Mutating a minibinder against an actinomycete 2Fe-2S protein

The target was a 2Fe-2S iron-sulfur cluster binding domain-containing protein from Actinomycetes, possibly just one domain of it: MRTINFTLADGTVRTVEGADGESLMRIALGNDVPGIIGECGGELSCGTCHVYVDAQWTGKLPPQSADEADLMDMMDSYRPEASRLGCQIRACAELDGLTVEVAPDN

The starting design was a 72-residue minibinder: NSLRREIERIFRERFGEMERSRGWRRTYRIFRRKLRKSLREAESEEEMRRIFEYISRKMERHYRRYLRSLAQ

The two are predicted to dock like this:
């Protein structure tokens, strides 16, 4: 199990666990993390799993696909240096302790 | 502005069916909102055409994914 820290809109932190290979979106939904909706079920079609990845972690993530980047670029809440869709990030040993902030507009 | 309205009409005609899908409605609305905002801020018709080309090209990738999802 891997630890993921979700900072919520009100500033509180939800620390949850997820299995290796689970997406952050599924982990958040399974733990009732407020503000993560995942309307499309991870098909990269809804933008309802948007998070801001803490700066110390951005270099450890896989690169965005063109599809992810295209959707994110259209969102008003997009921050190029931090924004990712949680359905595109999977828990693994290298990301144990990952810290993200739940974005607005989910 | 007649070009702005025409662009919005074409966008709805190409991609608007996605709005009737619960799983894809939000993607359509995100792109539509960005298109409308960008067109309001555009300072020339040439800029409007470049905005439309840029946004439509990206939207087409998502539209193809939407079509694939219907085949499942």
């Amino acid at each position: 199990m891997r630890t993921i820290n979700f900072t919520l809109a009100d500033g509180t932190v939800r620390t949850v666990e997820g299995a290796d290979g689970e997406s952050l979106m599924r982990i958040a939904l399974g733990n009732d993390v407020p503000g993560i909706i995942g309307e499309c079920g991870g098909e990269l079609s809804c933008g309802t799993c948007h998070v801001y990845v803490d700066a110390q972690w951005t270099g450890k993530l896989p690169p965005q696909s063109a599809d992810e980047a295209d959707l994110m670029d259209m969102m008003d809440s997009y921050r190029p240096e931090a924004s990712r869709l949680g359905c595109q990030i999977r828990a693994c040993a290298e990301l144990d302790g990952l810290t993200v902030e739940v974005a607005p507009d989910n | 502005n007649s070009l702005r309205r025409e662009i919005e009409r074409i966008f709805r005609e190409r991609f608007g069916e996605m709005e009737r899908s619960r799983g894809w409605r939000r993607t359509y609305r995100i792109f539509r909102r960005k298109l409308r905002k960008s067109l309001r801020e555009a300072e020339s018709e040439e800029e409007m055409r470049r905005i439309f080309e840029y946004i439509s090209r990206k939207m087409e990738r998502h539209y193809r994914r939407y079509l694939r999802s219907l085949a499942q």

The site on the target comprised a loop region (Glu39, Cys40, Glu43 to Cys46, Thr48), a helical stretch (Ala66, Asp67, Asp70, Leu71, Asp73, Met74), and the further loop residues Met75, Asp76 and Asp105. The binder faced this acidic, partly hydrophobic surface with its second and third helices and the loop leading into the second. All structures and binding effects described here were computed, and none was measured in a laboratory. Each step mutated the parent sequence, meaning the best design up to that point.

Step 1 combined K34R, E53L, Y54F and H62F, and the predicted hold on the target became far looser. In the parent sequence, binder Lys34 lay against target Met74, Tyr54 hydrogen bonded to target Asp73, and Glu53 made no lasting contact. Binder His62 touched target Asp67 and Leu71 and hydrogen bonded to the Asp67 backbone. The variant could not be placed reliably on the target, so no single mutation could be blamed, and all were dropped.

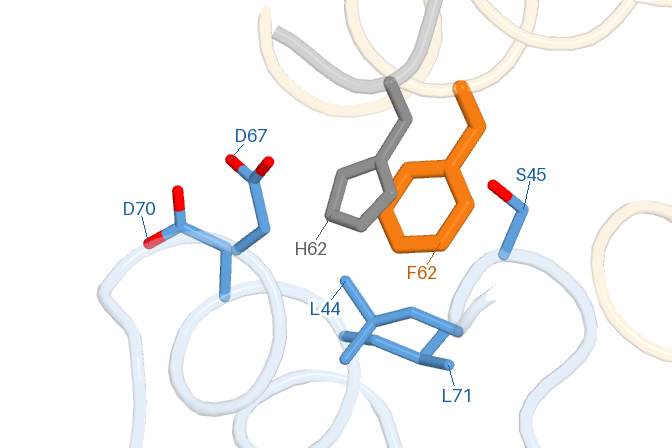
H62F near target Leu44, Ser45, Asp67, Asp70 and Leu71, with the old side chain in gray, the new one in orange and target residues in blue. Only one of the repeated predictions is pictured each time, with dashes for its possible hydrogen bonds; the text follows the consensus of the predictions, so the two can differ.

In step 2, the G23T variant was predicted to be a stronger binder than the parent sequence. Gly23, in the binder's loop, had offered only a backbone hydrogen bond to target Ser45. Threonine kept that bond and added a side chain that rested against target Glu43, which probably explained the gain. G23T was carried forward.

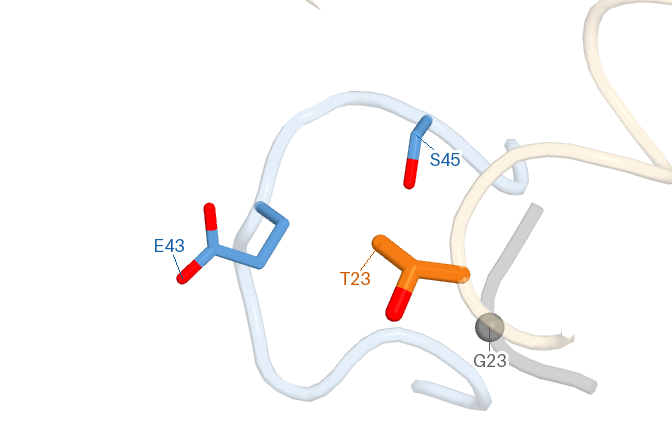
G23T with target Glu43 and Ser45.

Judged against the new parent sequence, K34R in step 3 conferred no appreciable change in computed binding. Like the lysine, this second-helix arginine lay against target Met74, and it also hydrogen bonded to the backbone of target Asp73. Either long side chain seemed able to cover the methionine, and the extra bond brought no evident benefit. Lys34 stayed.

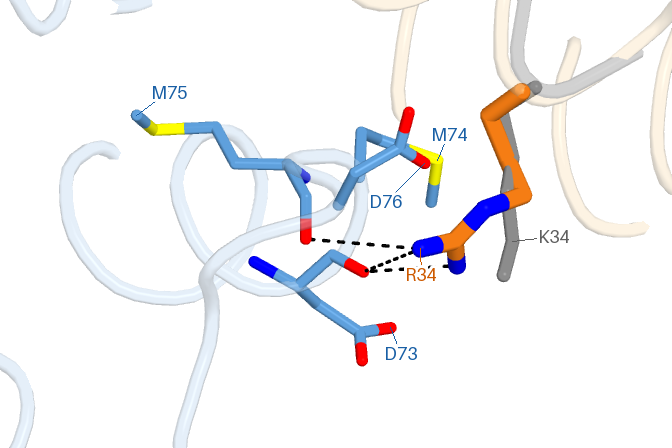
K34R with target Asp73, Met74, Met75 and Asp76.

With W24Y in step 4, the modelled interaction was essentially undisturbed. Both aromatic rings sat against target Ser45, suggesting that this binder loop position did not need the larger one. Elsewhere, binder Arg61 lost its salt bridge to target Asp67 and Arg65 lost contact with target Leu44, at no clear net cost. Trp24 was retained.

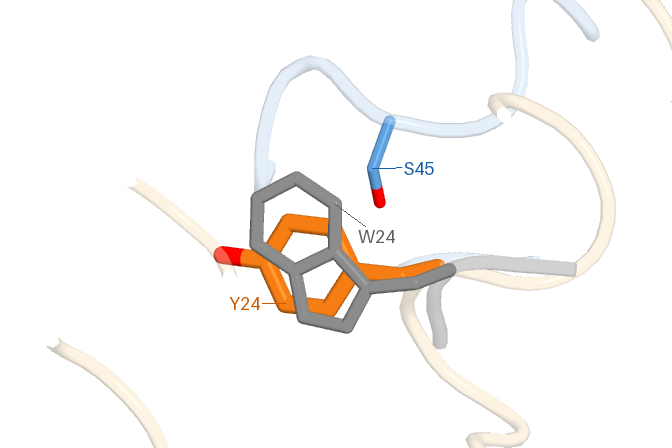
W24Y with target Ser45.

The K58F substitution in step 5 reduced predicted affinity. Lys58, on the binder's third helix, laid its hydrocarbon stem against target Asp70 and Met74 while its charged tip paired with Asp70. Phenylalanine touched the same residues but left the carboxylate without that partner, the likely cause of the decline. A salt bridge from binder Arg25 to target Glu39 also disappeared, and the mutation was set aside.

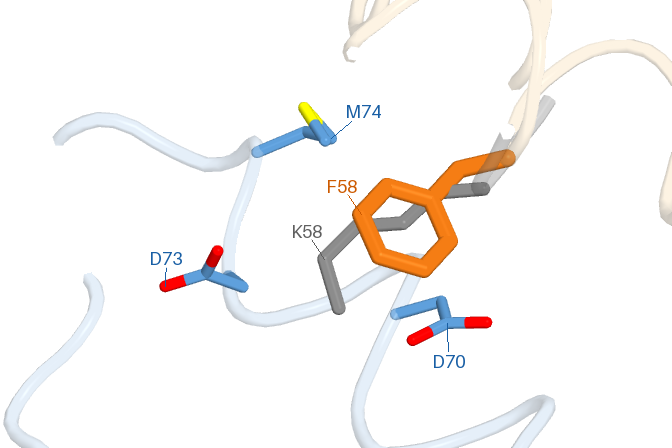
K58F with target Asp70, Asp73 and Met74.

Step 6 introduced H62F alone, and the predicted hold tightened. The third-helix phenylalanine gave up the histidine's hydrogen bond to the target Asp67 backbone but still lay against Asp67 and Leu71. A nonpolar ring probably suited the leucine well enough to outweigh both that loss and some lost packing by binder Arg65. H62F joined the parent sequence, showing that a mutation from the unsuccessful step 1 combination could help in another setting.

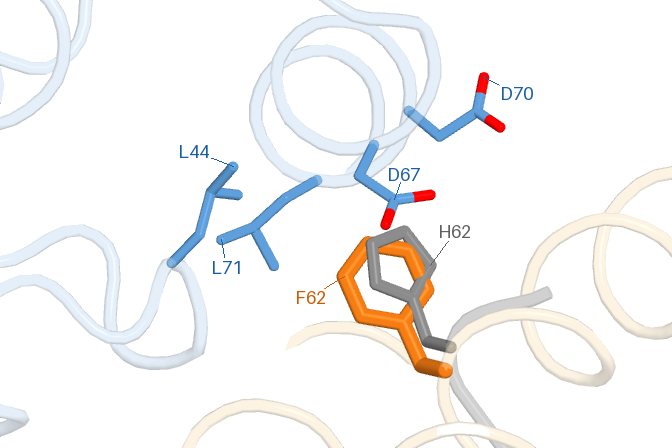
H62F with target Leu44, Asp67, Asp70 and Leu71.

In step 7, the variant carrying N1S, T23N, R32M and R33K was computed to bind more strongly than the parent sequence. Binder Asn23 kept the backbone hydrogen bond to target Ser45 and leaned on target Cys40 instead of Glu43. On the second helix, Lys33 formed a salt bridge with target Asp76, which Arg33 had only grazed in the parent sequence. Binder positions 1 and 32 had no persistent contact before or after. The new contacts were plausible contributors, but no mutation was isolated, and all four were carried forward.

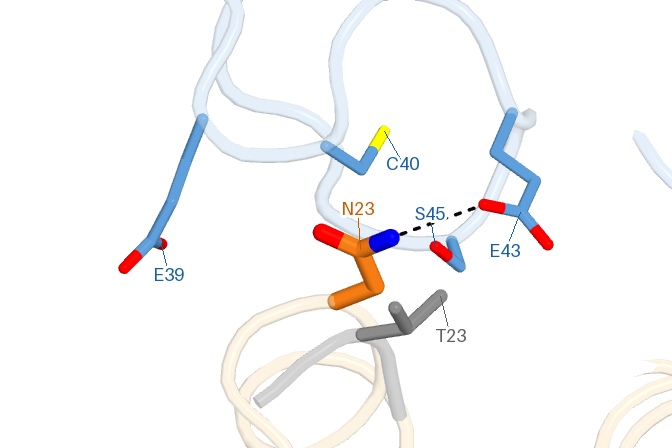
T23N with target Glu39, Cys40, Glu43 and Ser45.

Judged against that design, T27V in step 8 greatly diminished predicted binding. Thr27, early in the binder's second helix, had hydrogen bonded to the target Ser45 backbone through both its own backbone and its hydroxyl. Valine, similar in shape but lacking the hydroxyl, made neither bond and simply rested on target Ser45 and Leu71. Nonpolar contact apparently could not replace that anchoring, so Thr27 stayed.

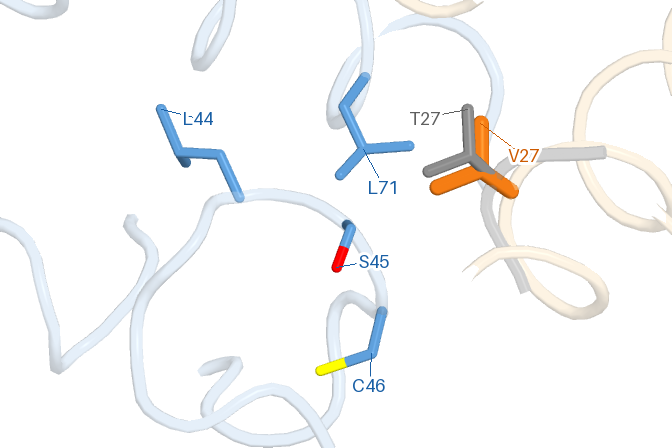
T27V with target Leu44, Ser45, Cys46 and Leu71.

With T27Y in step 9, the modelled interaction was severely undermined. Tyrosine hydrogen bonded to the target Leu44 backbone and touched Leu44, Ser45 and Leu71, but the bonds to Ser45 were again missing. Binder Asn23, Trp24 and Arg26 also lost packing against the target loop. Together with the valine result, this suggested a need for a small side chain with a hydroxyl close to the main chain. The mutation was dropped.

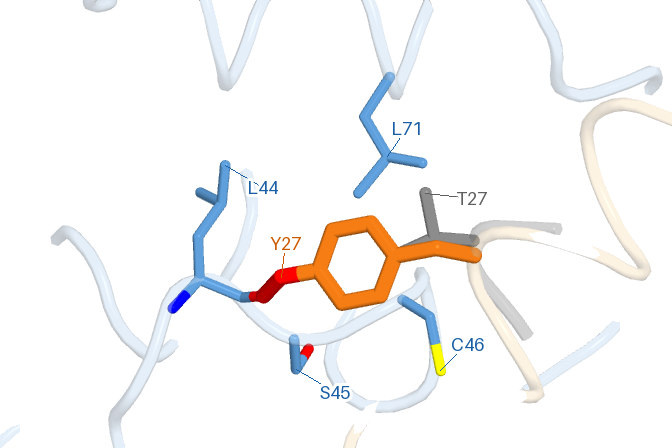
T27Y with target Leu44, Ser45, Cys46 and Leu71.

The R26F substitution in step 10 sharply reduced predicted affinity. Arg26, on the binder's second helix, had lain against target Glu39, Cys46 and Thr48 and hydrogen bonded to the Cys46 backbone. Phenylalanine preserved the packing but not the bond, and it removed a positive charge from an acidic neighborhood. Binder Thr27 gained contacts, while Arg61 and Arg65 lost bonds to the target backbone. Filling the space seemed insufficient here, and Arg26 was kept.

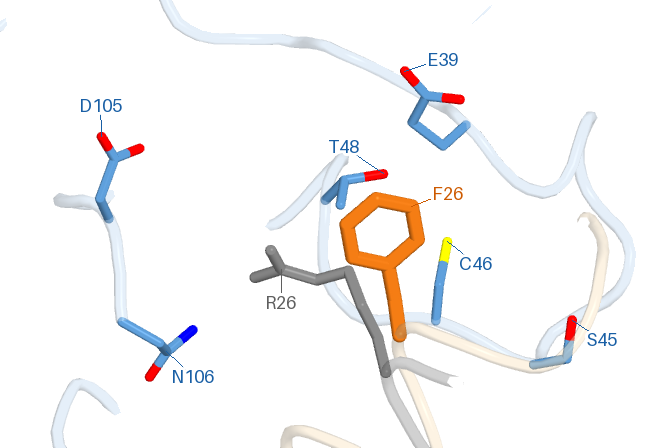
R26F with target Glu39, Ser45, Cys46, Thr48, Asp105 and Asn106.

Step 11 brought together R25N, F31K, K58F and R65Q, and the expected hold was far looser. Binder Arg25, Lys58 and Arg65 had formed salt bridges with target Glu39, Asp70 and Asp67 respectively, and Arg65 had also bonded to the target backbone at Glu43 and Leu44. Binder Phe31 had covered target Met74. No dependable binding arrangement emerged. Removing those charges while placing a lysine by the methionine was a plausible cause, though the shares could not be separated. None was adopted.

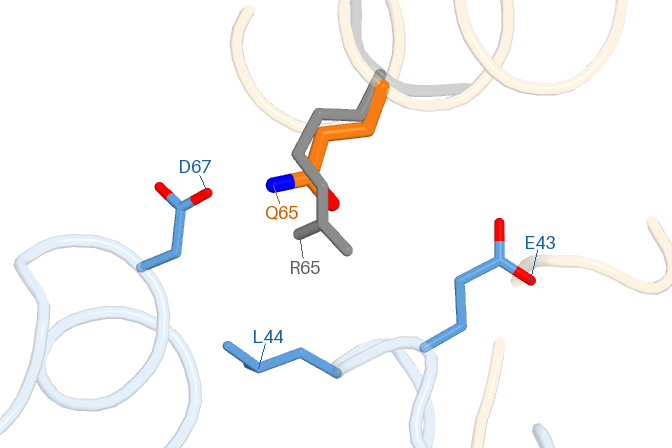
R65Q with target Glu43, Leu44 and Asp67, the variant laid onto the earlier design's pose.

In step 12, the R61Y variant was predicted to be a much weaker binder than the parent sequence. From the third helix, Arg61 had paired with target Asp67 and Asp70 and hydrogen bonded to the target Ala66 backbone. Tyrosine only brushed Asp67, and binder Asn23 and Arg26 lost contacts as well. The neighboring carboxylates probably called for a positive group able to reach both. Arg61 remained.

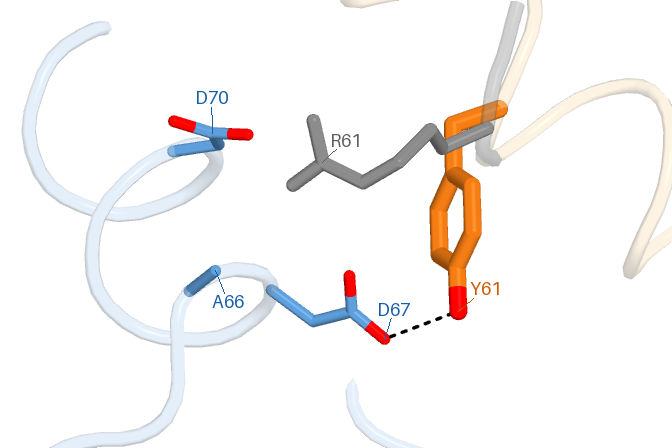
R61Y with target Ala66, Asp67 and Asp70.

Relative to the parent sequence, K37E in step 13 left computed binding about the same. Lys37, farther along the binder's second helix, had been in only marginal contact with target Asp76. Glutamate put a like charge near that residue without evident penalty, perhaps because side chains at the rim could turn toward solvent. It was not taken up.

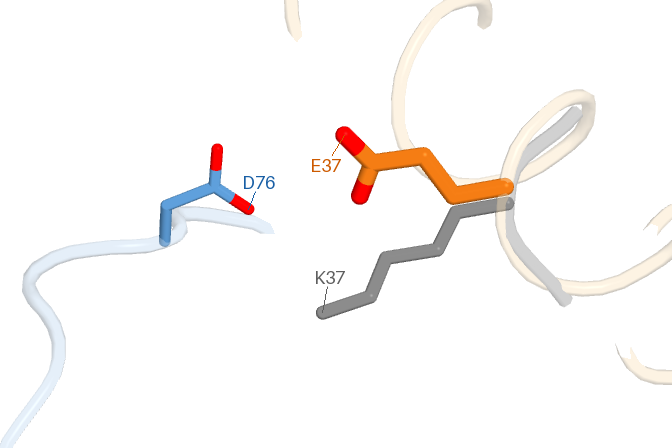
K37E with target Asp76.

With N23S, K33R, K34R and Y54F in step 14, the predicted interaction was badly undermined. Binder Ser23 only skimmed the target loop, losing the asparagine's contact with Cys40 and the backbone bond to Ser45. Arg33 kept the salt bridge to target Asp76, and Arg34 added another along with bonds to the target backbone at Asp73 and Met74. Binder position 54 was peripheral with either ring. Since binder Arg26 also lost its bond to target Cys46, a weakened grip on the loop may have outweighed the additions, but no one mutation could be held responsible. The set was discarded.

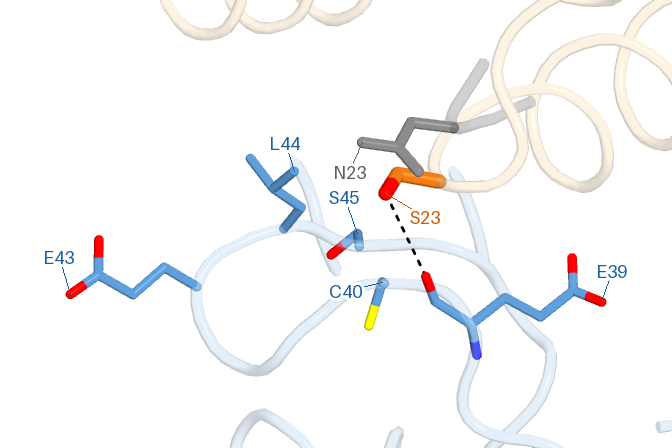
N23S with target Glu39, Cys40, Glu43, Leu44 and Ser45.

The R22L substitution in step 15 was roughly neutral for predicted affinity. Arginine and leucine at this binder loop position both had only a glancing contact with target Glu39, so the charge seemed to contribute little. Binder Asn23 lost its packing against target Cys40 without obvious cost. The parent sequence was unchanged.

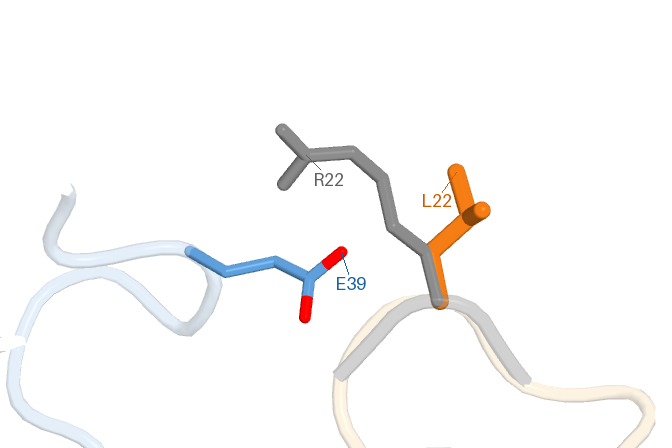
R22L with target Glu39.

Step 16 applied K58F to the current parent sequence, and the modelled hold became far looser. As in step 5, the ring touched target Asp70 and Met74 but could not supply the salt bridge. This time binder Ile55 also left Met74, and Arg61 and Arg65 lost bonds to the target backbone, suggesting a wider disturbance of the third helix. Lys58 stayed.

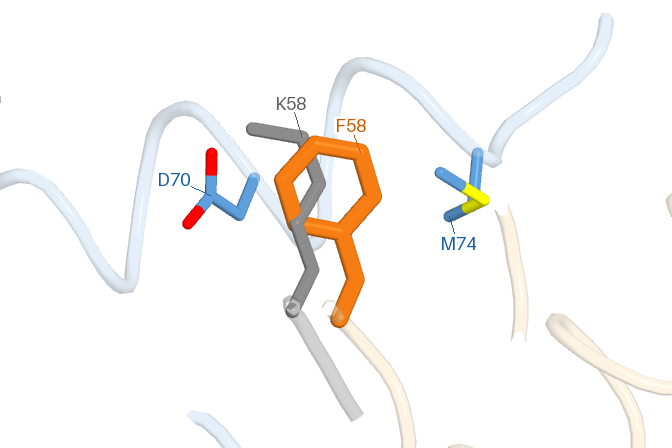
K58F with target Asp70 and Met74.

In step 17, the F31E variant was expected to bind far more weakly than the parent sequence. Phe31, on the binder's second helix, had rested on target Met74, and the glutamate variant yielded no trustworthy placement. A carboxylate would presumably be a poor partner for methionine and be repelled by the acidic surroundings. The mutation was dropped.

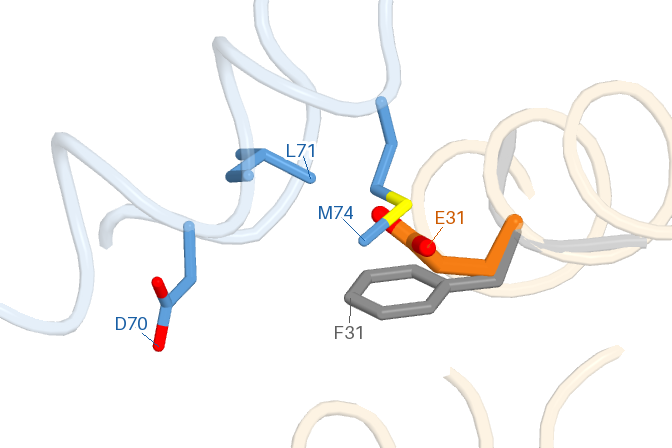
F31E with target Asp70, Leu71 and Met74, the variant laid onto the earlier design's pose.

Judged against the parent sequence, the step 18 combination of K34Q, K37Y, K58V and S69A greatly diminished predicted binding. Binder Gln34 still lay on target Met74, Tyr37 lost the lysine's faint contact with target Asp76, and position 69 had no lasting contact either way. Val58 touched target Asp70 and Met74 without the salt bridge, echoing K58F, while binder Asn23, Arg26 and Ile55 lost packing. Position 58 was a reasonable suspect, though not isolated. None was kept.

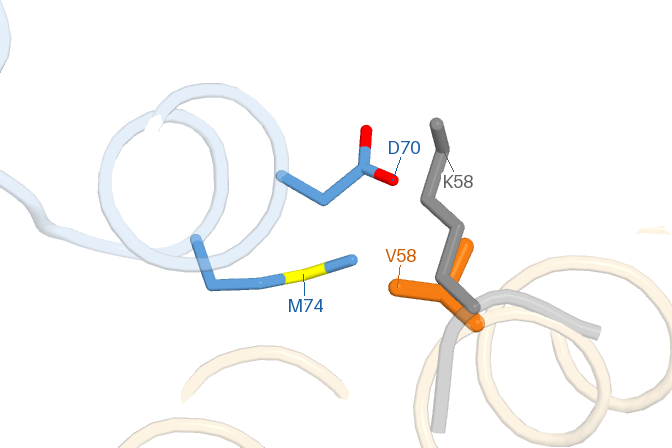
K58V with target Asp70 and Met74.

With F31I in step 19, the computed interaction was severely undermined. Isoleucine still touched target Met74, but binder Ile55 no longer did. Binder Arg26 lost its contact with target Glu39 and its bond to Cys46, bonding instead to the target backbone at Asp105 and Asn106. The contact at position 31 did not itself explain so large a drop, though the aromatic ring may have helped seat the neighboring residues. Phe31 was retained.

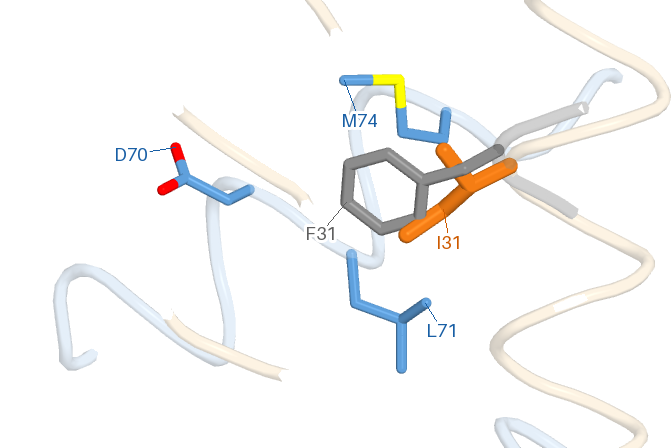
F31I with target Asp70, Leu71 and Met74.

The best design was the one from step 7, which differed from the start by N1S, G23N, R32M, R33K and H62F. It was predicted to bind far better than the starting design, with a confidently modelled interface: SSLRREIERIFRERFGEMERSRNWRRTYRIFMKKLRKSLREAESEEEMRRIFEYISRKMERFYRRYLRSLAQ

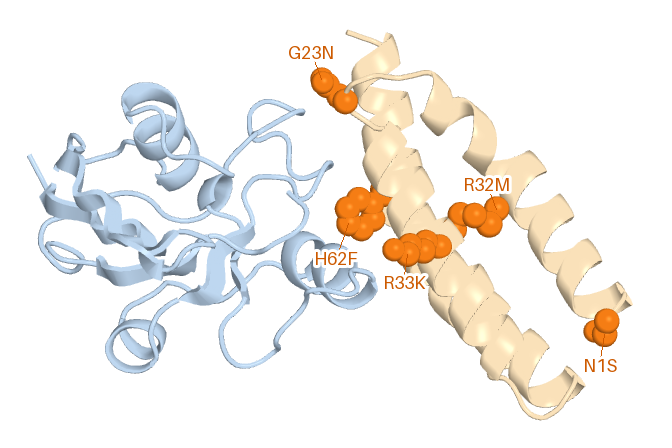
The whole final complex, with the target in pale blue, the binder in pale orange and the side chains that differ from the start as orange spheres.

The predictions favored a binder that held the target loop through backbone hydrogen bonds, covered the hydrophobic patch and met the surrounding carboxylates with positive charges. At the loop, they favored binder Thr27 bonded to target Ser45 and Arg26 bonded to target Cys46. Threonine or asparagine at binder position 23, each keeping the backbone bond to Ser45, featured in improved designs, and position 24 accepted either aromatic ring tried. Over target Leu71 and Met74, the predictions favored phenylalanine at binder positions 62 and 31, accompanied by the untested Ile30 and Ile55. Along the acidic helix, they favored binder Lys58 and Arg61 facing target Asp70 and Asp67. Binder Arg25, Lys33 and Arg65 made further salt bridges, but were never tested individually.

The models disfavored trading the charges at binder positions 26, 58 or 61 for aromatic rings, replacing Thr27 with a nonpolar or bulky residue, and putting an acid or a branched aliphatic side chain in place of Phe31. Positions 22, 34 and 37 tolerated the single mutations tried, without predicted gain.